Sequence variants of a minibinder against a DUF2344 protein

The surface this binder covers, on a DUF2344 domain-containing protein from Chloroflexota, runs from a helix across several loops to a stretch of beta strands, and mixes charged side chains with hydrophobic ones. The binder has 91 residues, arranged as three helices and a short C-terminal strand. All structures and outcomes here are a model's predictions, unverified by measurement.

Target sequence: MDDNLPIKQRLYIRFGKFDALIYTSNLDVAKTWERVLRRANLPILYSQGFNTRPRIILASALPLGISSECEILDVSMREPIELAGVAERIQATSPAGLRIYDITEVPVRSGTLPTRVRSSEYRIHFEDGIDQPDLQARIDKLIGSDTMFKTKEVKGKPINVNVRPLVYDLHIDENGDLIAHLTVGDRGNVRPDEILTEMGLAEPVVSIHRFRLHIDPNPT

Starting binder sequence: MHPDIKSLLEFYQEEFEDAKAMDITDERKGLMLMYVAFNLEQHFELFIYTLKKAGEDVDEKESRKAFKKLYDDIMVEALELLKEYGWYLEN

Folding the sequences together gives this model.
């Protein structure tokens, strides 16, 4: 970020992403939120220089096709605003499927939100059901392995990244859904669809919902 | 190059520079950079797919070359920071 920007107020907007909105790309997240906030007449801060952009930061990118009830947007304002009624104003300009839960003011000098995100939890629901003993066996196989390799090509050479340490926990909840506790952010990234692929479950139709982000306290 | 692809690459170039400038440990920075590269790849492929489906001219050869250069720059930096931490194997 441009260090000479005059940040007058800094807000965390807690929100959810549901319905058809989950199929819109994260690629336009900044554009979507910029449009929403501008239409709500919020004085968002823009970077200066050749390529201006709004100072809007997500705590963690949400993969395509995943719903969430636990997202956080870090927004900087070029002038302070009263927060009463602002969540309702933002909701009124939001597309269907974007649910605004809460807005809180944080210190202007708060740490960078994405670096404080450690992990997230997902609920994976199998739309056509799944054999529960079979699912448990697949969980046991993955958890019992020391490795889970993700192959990437870097400068024409294959690199095998071991992402097994990024899988904190997999279990079946009381409803028969798969719960995945996965590392995200600066400690690495593994997605729920990658877990399903490793388990040989890429074909079943699933609904995936992120219900928790684990975030370190803001250092002061 | 399609303006949306250009904007996407500029966005990730800024994310790359922001992550490099963070005052955090080498291991944490390396993992963050790897995350930036993985997100860039996912977003780029989605942009190419959706733009082509919409009938847009994406200049795919030029676009993929630019994407791959940025991706490799980010990953080289990430792998260098991670080299002593056991996060990857080279073939």
């Amino acid at each position: 970020m441009d260090d000479n920007l005059p940040i007058k107020q800094r807000l965390y907007i807690r929100f959810g992403k549901f319905d058809a909105l989950i199929y819109t790309s994260n690629l336009d997240v900044a554009k979507t939120w910029e449009r929403v906030l501008r239409r709500a007449n919020l004085p968002i801060l823009y970077s200066q220089g050749f390529n201006t952009r709004p100072r809007i930061i997500l705590a963690s990118a949400l993969p395509l096709g995943i719903s969430s009830e636990c997202e956080i947007l870090d927004v900087s304002m070029r002038e302070p605003i009263e927060l009463a009624g602002v969540a309702e104003r933002i909701q009124a300009t939001s597309p269907a499927g974007l649910r605004i839960y809460d807005i809180t003011e944080v210190p202007v000098r708060s740490g960078t939100l994405p670096t404080r995100v450690r992990s997230s939890e997902y609920r994976i629901h199998f739309e056509d059901g799944i054999d529960q003993p079979d699912l448990q066996a697949r969980i046991d196989k993955l958890i019992g392995s020391d490795t889970m390799f993700k192959t990437k090509e870097v400068k024409g050479k294959p690199i095998n990244v071991n992402v097994r340490p990024l899988v904190y926990d997999l279990h079946i909840d009381e409803n028969g859904d798969l719960i995945a506790h996965l590392t995200v952010g600066d400690r690495g990234n593994v997605r729920p669809d990658e877990i399903l692929t490793e388990m040989g479950l890429a074909e079943p139709v699933v609904s995936i919902h992120r219900f928790r982000l684990h975030i370190d306290p803001n250092p002061t | 190059m399609h303006p949306d692809i250009k904007s996407l690459l500029e966005f990730y170039q800024e994310e790359f520079e922001d992550a490099k400038a963070m005052d955090i440990t080498d291991e944490r920075k390396g993992l963050m950079l790897m995350y930036v590269a993985f997100n860039l790849e996912q977003h780029f492929e989605l942009f190419i797919y959706t733009l082509k489906k919409a009938g847009e001219d994406v200049d795919e050869k030029e676009s993929r070359k630019a994407f791959k250069k940025l991706y490799d720059d980010i990953m080289v930096e990430a792998l260098e920071l991670l080299k002593e931490y056991g996060w990857y194997l080279e073939n």

Each design is made from the running best, initially this starting sequence, and compared with it.

E41->Q, in helix 2, likely makes the binder looser than the running best. E41 forms a salt bridge with target K152. The model cannot place the variant reliably, but since glutamine keeps the size and drops the charge, losing that bridge is the natural suspect. E41 stays.

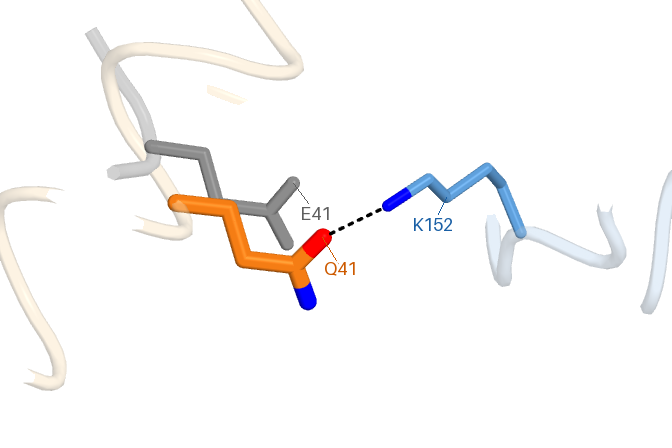
E41->Q beside target K152, with the old side chain gray, the new one orange and target residues blue. Only one of the repeated predictions is pictured each time, with dashes for its possible hydrogen bonds; the text follows the consensus of the predictions, so the two can differ.

Given M34->A and D72->W together, the model expects greatly diminished binding. M34, in helix 2, rests against target V161, while D72, in helix 3, lies against target K155 and hydrogen-bonds to its backbone. The variant has no dependable pose. Alanine may leave a gap and tryptophan may crowd a polar site, but the pairing cannot separate these effects. Neither is kept.

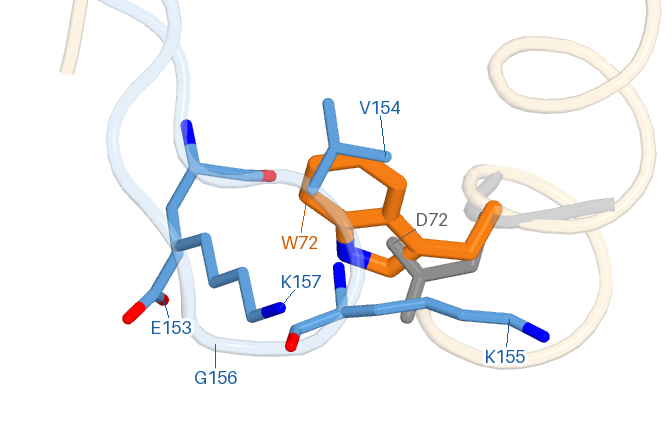
D72->W laid onto the earlier pose, with target E153 through K157.

When M75->I is introduced into helix 3, predicted binding is much weakened. M75 sits against target V154, and where isoleucine would sit is uncertain. Both are hydrophobic, so I suspect shape: a flexible methionine can reach where a shorter, beta-branched side chain cannot. M75 stays.

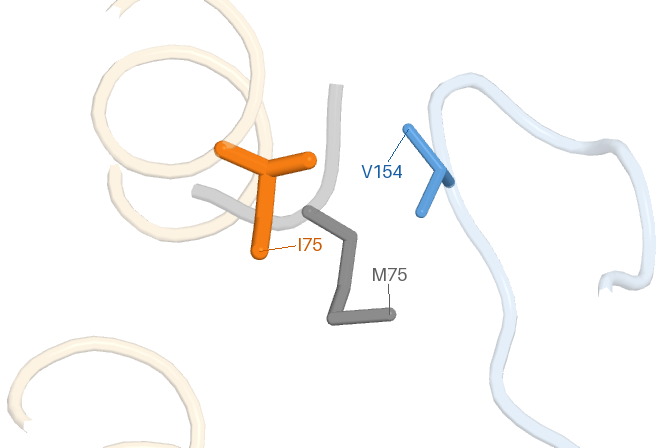
M75->I beside target V154.

Judged against the running best, the Y88->N variant's modelled hold is far looser. Y88, on the binder's strand, covers target I159 and V161. No clear pose emerges, but a small polar amide is presumably a poor substitute for a ring over these hydrophobic side chains. The mutation is dropped.

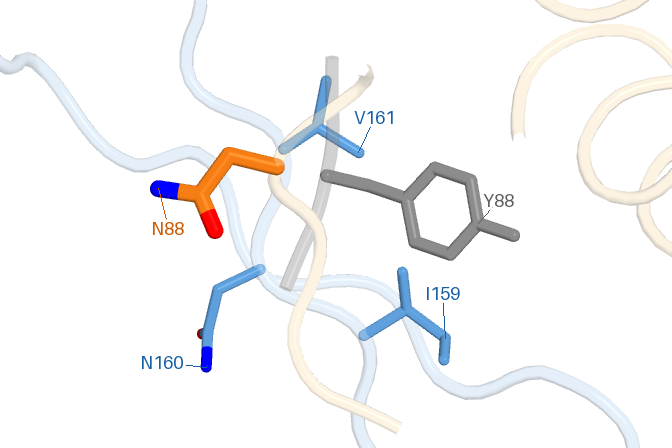
Y88->N laid onto the earlier pose, with target I159, N160 and V161.

F11->Q with L79->V is predicted to make a much looser binder. F11, in helix 1, has no consistent target contact in the running best, while L79, in helix 3, nestles against target V154 and I159. The variant cannot be positioned with confidence. Valine may fall short of that patch, or losing the phenylalanine may unsettle the binder's own fold. Both original residues stay.

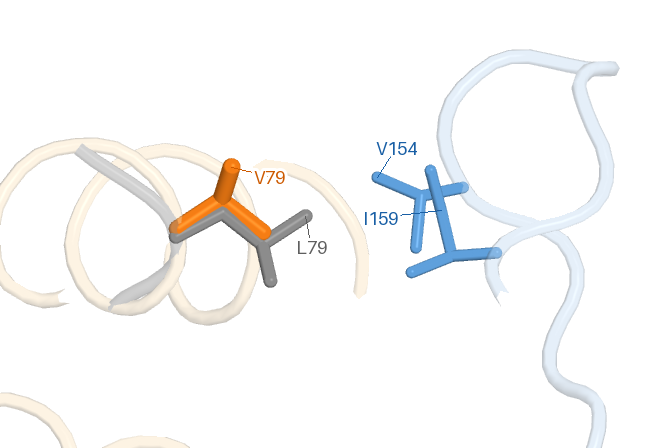
L79->V laid onto the earlier pose, with target V154 and I159.

Given E27->Y, in helix 2, the model expects sharply diminished binding. E27 only grazes target D186, and the variant yields no trustworthy pose, so the contacts do not explain a loss this large. E27 is retained.

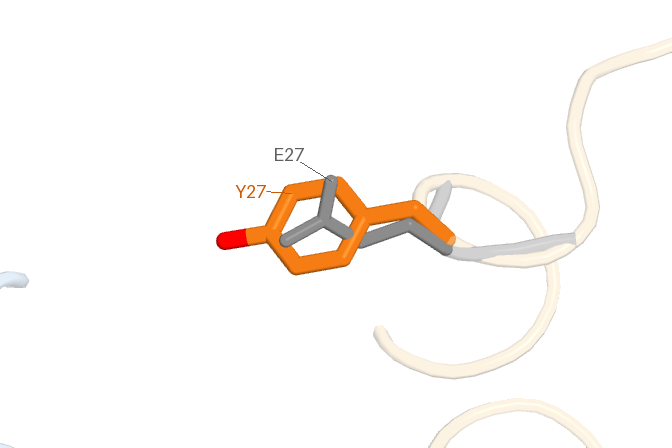
E27->Y laid onto the earlier pose, with no target residue near enough to draw.

When W87->L is introduced, computed binding is greatly weakened. W87, in the loop before the binder's strand, lies against target P165 and L166 and makes a backbone-to-backbone hydrogen bond with target N162. The variant's placement is unresolved. Leucine has the same backbone groups to offer, so the loss more likely reflects the missing indole surface. W87 stays.

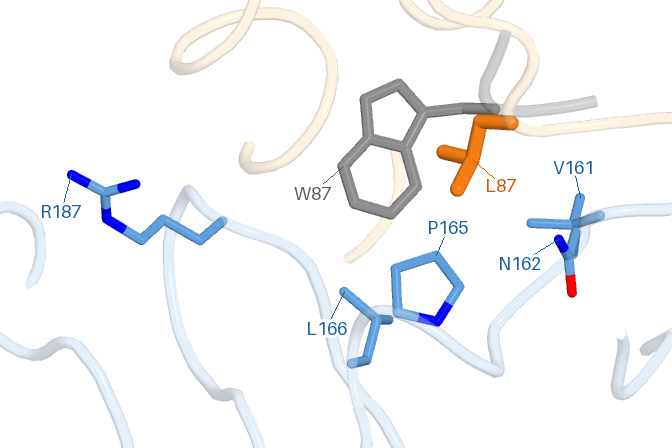
W87->L laid onto the earlier pose, with target residues including N162, P165 and L166.

Against the running best, the L89->W variant's predicted hold is neither appreciably firmer nor looser. Like leucine, tryptophan at this strand position touches target F149 and pairs its backbone with that of target N160, and it now leans on N160 too. Elsewhere, binder F11 and H43 pick up target L27 and S25 respectively, while binder N91 leaves target P158. Either hydrophobic side chain seems to serve, and L89 is kept.

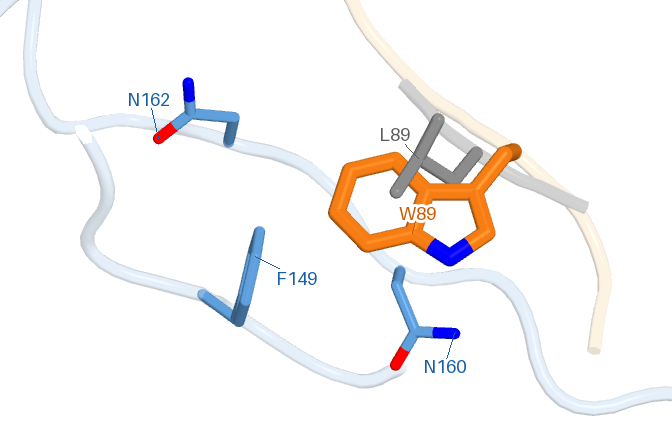
L89->W with target F149, N160 and N162.

D4->R with S7->E, both in helix 1, is predicted to make a much tighter binder. Before, D4 forms a salt bridge with target K31 and S7 has no stable contact. Now E7 takes over K31 and lies against target L27, while R4 bridges to target D28, despite the like charge of K31 nearby. Binder F11 also meets target L27, and binder N91 loses target P158. Matching both charges on the target helix plausibly explains the gain, though neither mutation is tested alone. This becomes the running best.

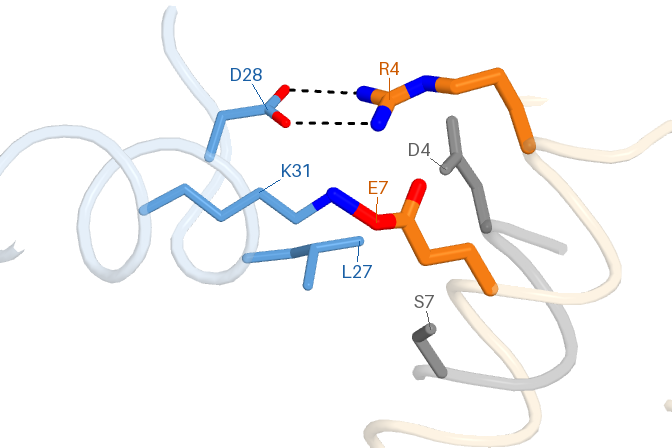
D4->R and S7->E with target L27, D28 and K31.

Given A19->V and D72->N, the model expects diminished binding. A19, in helix 1, has no regular partner, and valine merely brushes target D186. N72 preserves the aspartate's packing and hydrogen bond to the backbone of target K155, but lacks its charge. Among other shifts, binder R28 loses its salt bridge to target D186 and gains a hydrogen bond to the backbone of target V117. Either electrostatic loss could matter, and neither mutation is carried forward.

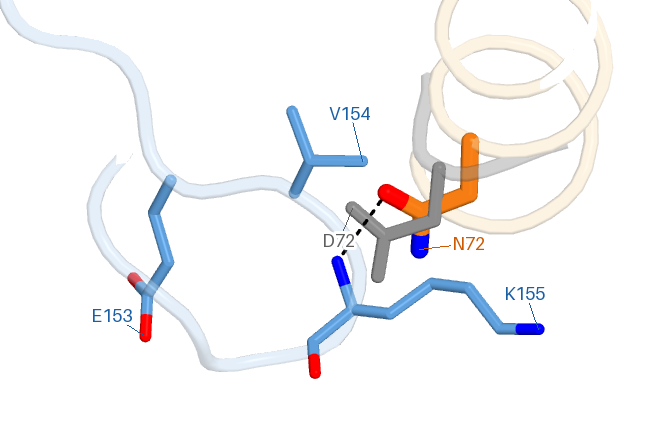
D72->N with target E153, V154 and K155.

When D72->Y is introduced alone, predicted binding is much weakened. The model finds no convincing arrangement to replace the aspartate's grip on the backbone of target K155. Together with the tryptophan and asparagine designs, each complicated by a second mutation, this suggests a site suited to a small hydrogen-bond acceptor, preferably a negative one. D72 stays.

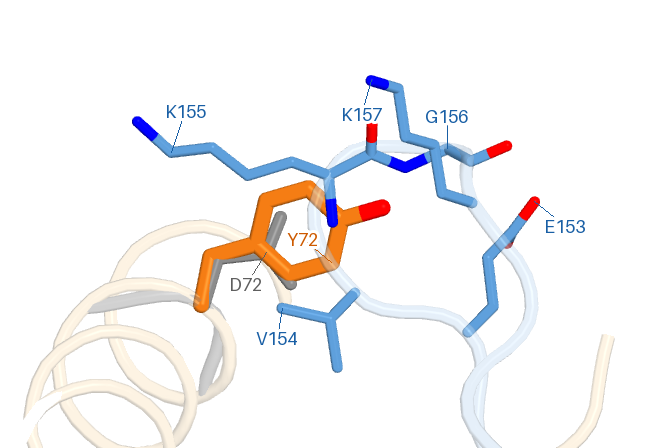
D72->Y laid onto the earlier pose, with target E153 through K157.

Judged against the running best, the variant with R28->Q and V76->E has a looser modelled hold. R28, in helix 2, bridges to target D186, hydrogen-bonds to the backbone of target T115 and lies along target R187 despite their like charges. Glutamine offers only a hydrogen bond and packing with D186. In helix 3, E76 keeps valine's contact with target K155 and adds a salt bridge. My reading is that this fails to repay the loss of arginine, though the effects are not isolated. Both mutations are dropped.

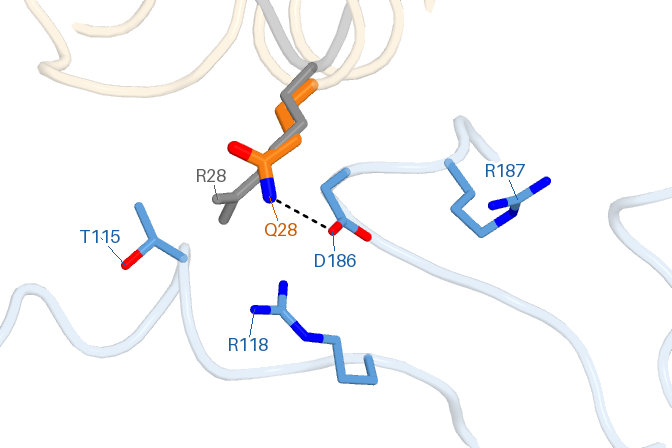
R28->Q with target T115, R118, D186 and R187.

F38->D, in helix 2, is predicted to make a tighter binder. Phenylalanine lies against target K150 and K152, whereas aspartate forms salt bridges with them, which apparently outweighs the repulsion from nearby target E194. Binder E41 gives up its bridge to K152 and binder W87 loses target P165, while binder L8, Y12 and H43 gain contacts with target L27, N26 and L64 respectively. D38 joins R4 and E7 in the running best.

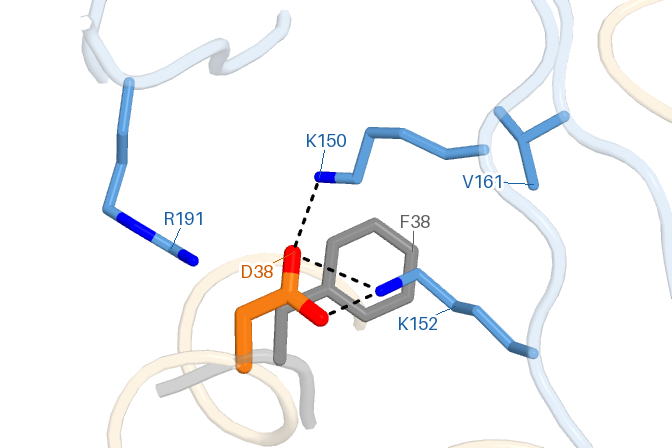
F38->D with target K150, K152, V161 and R191.

Given Q42->E, also in helix 2, the model expects essentially unaltered binding. Glutamine rests against target R191; glutamate forms a salt bridge with it and touches target L64, while binder R28 slips off target R187. Perhaps the new ion pair only just covers the cost of stripping water from a carboxylate. Q42 stays.

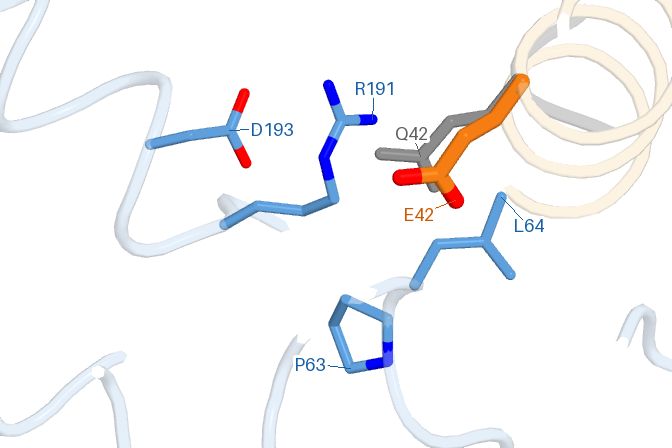
Q42->E with target P63, L64, R191 and D193.

When H43->D is introduced into helix 2, predicted binding is improved. Histidine touches target S25, N26 and L64 and hydrogen-bonds to the N26 backbone. Aspartate keeps only the S25 contact and that hydrogen bond, so added packing cannot be the reason. N26 lies at the start of a target helix, where exposed backbone amides commonly favor a carboxylate, and that may be the advantage. D43 is carried forward.

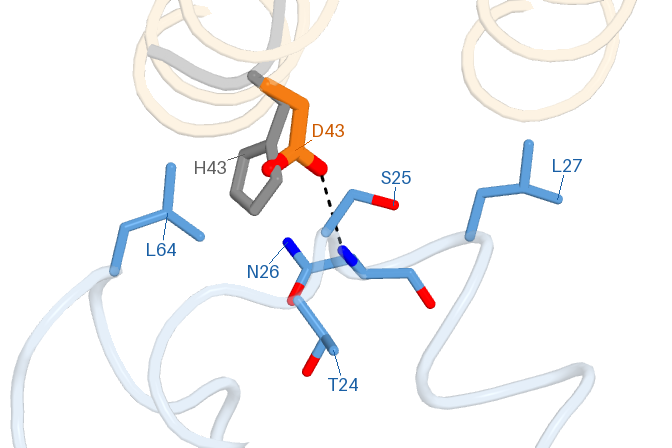
H43->D with target T24, S25, N26, L27 and L64.

The best design overall carries D4->R, S7->E, F38->D and H43->D. It is predicted to bind far better than the start, and its interface is modelled with confidence.

Final binder sequence: MHPRIKELLEFYQEEFEDAKAMDITDERKGLMLMYVADNLEQDFELFIYTLKKAGEDVDEKESRKAFKKLYDDIMVEALELLKEYGWYLEN

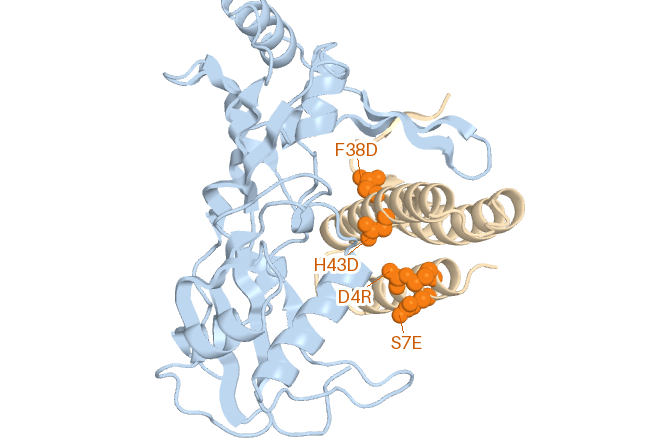
The final complex, with the target pale blue, the binder pale orange and side chains that differ from the start as orange spheres.

For this target, the predictions favor charges matched to their local surroundings. On the binder, that means R4 and E7 together opposite target D28 and K31, an aspartate at 38 for target K150 and K152, and another at 43 for the backbone of target N26. They also favor keeping the compact D72 beside target K155 and, less certainly, R28 against target D186. Binder E41 is preferred to glutamine, at least while it pairs with target K152, and binder E27 to tyrosine, for unclear reasons.

Around the target's strands, the predictions favor hydrophobic side chains of particular shapes: methionine at binder position 75, aromatic rings at 87 and 88, and possibly M34 and L79, which are changed only alongside other mutations. Binder position 89 accepts leucine or tryptophan with its backbone pairing intact. The things to avoid are bulky rings at 72, isoleucine at 75, smaller replacements at 87 and 88, and the assumption that every added salt bridge, such as the one at 42, will improve predicted binding.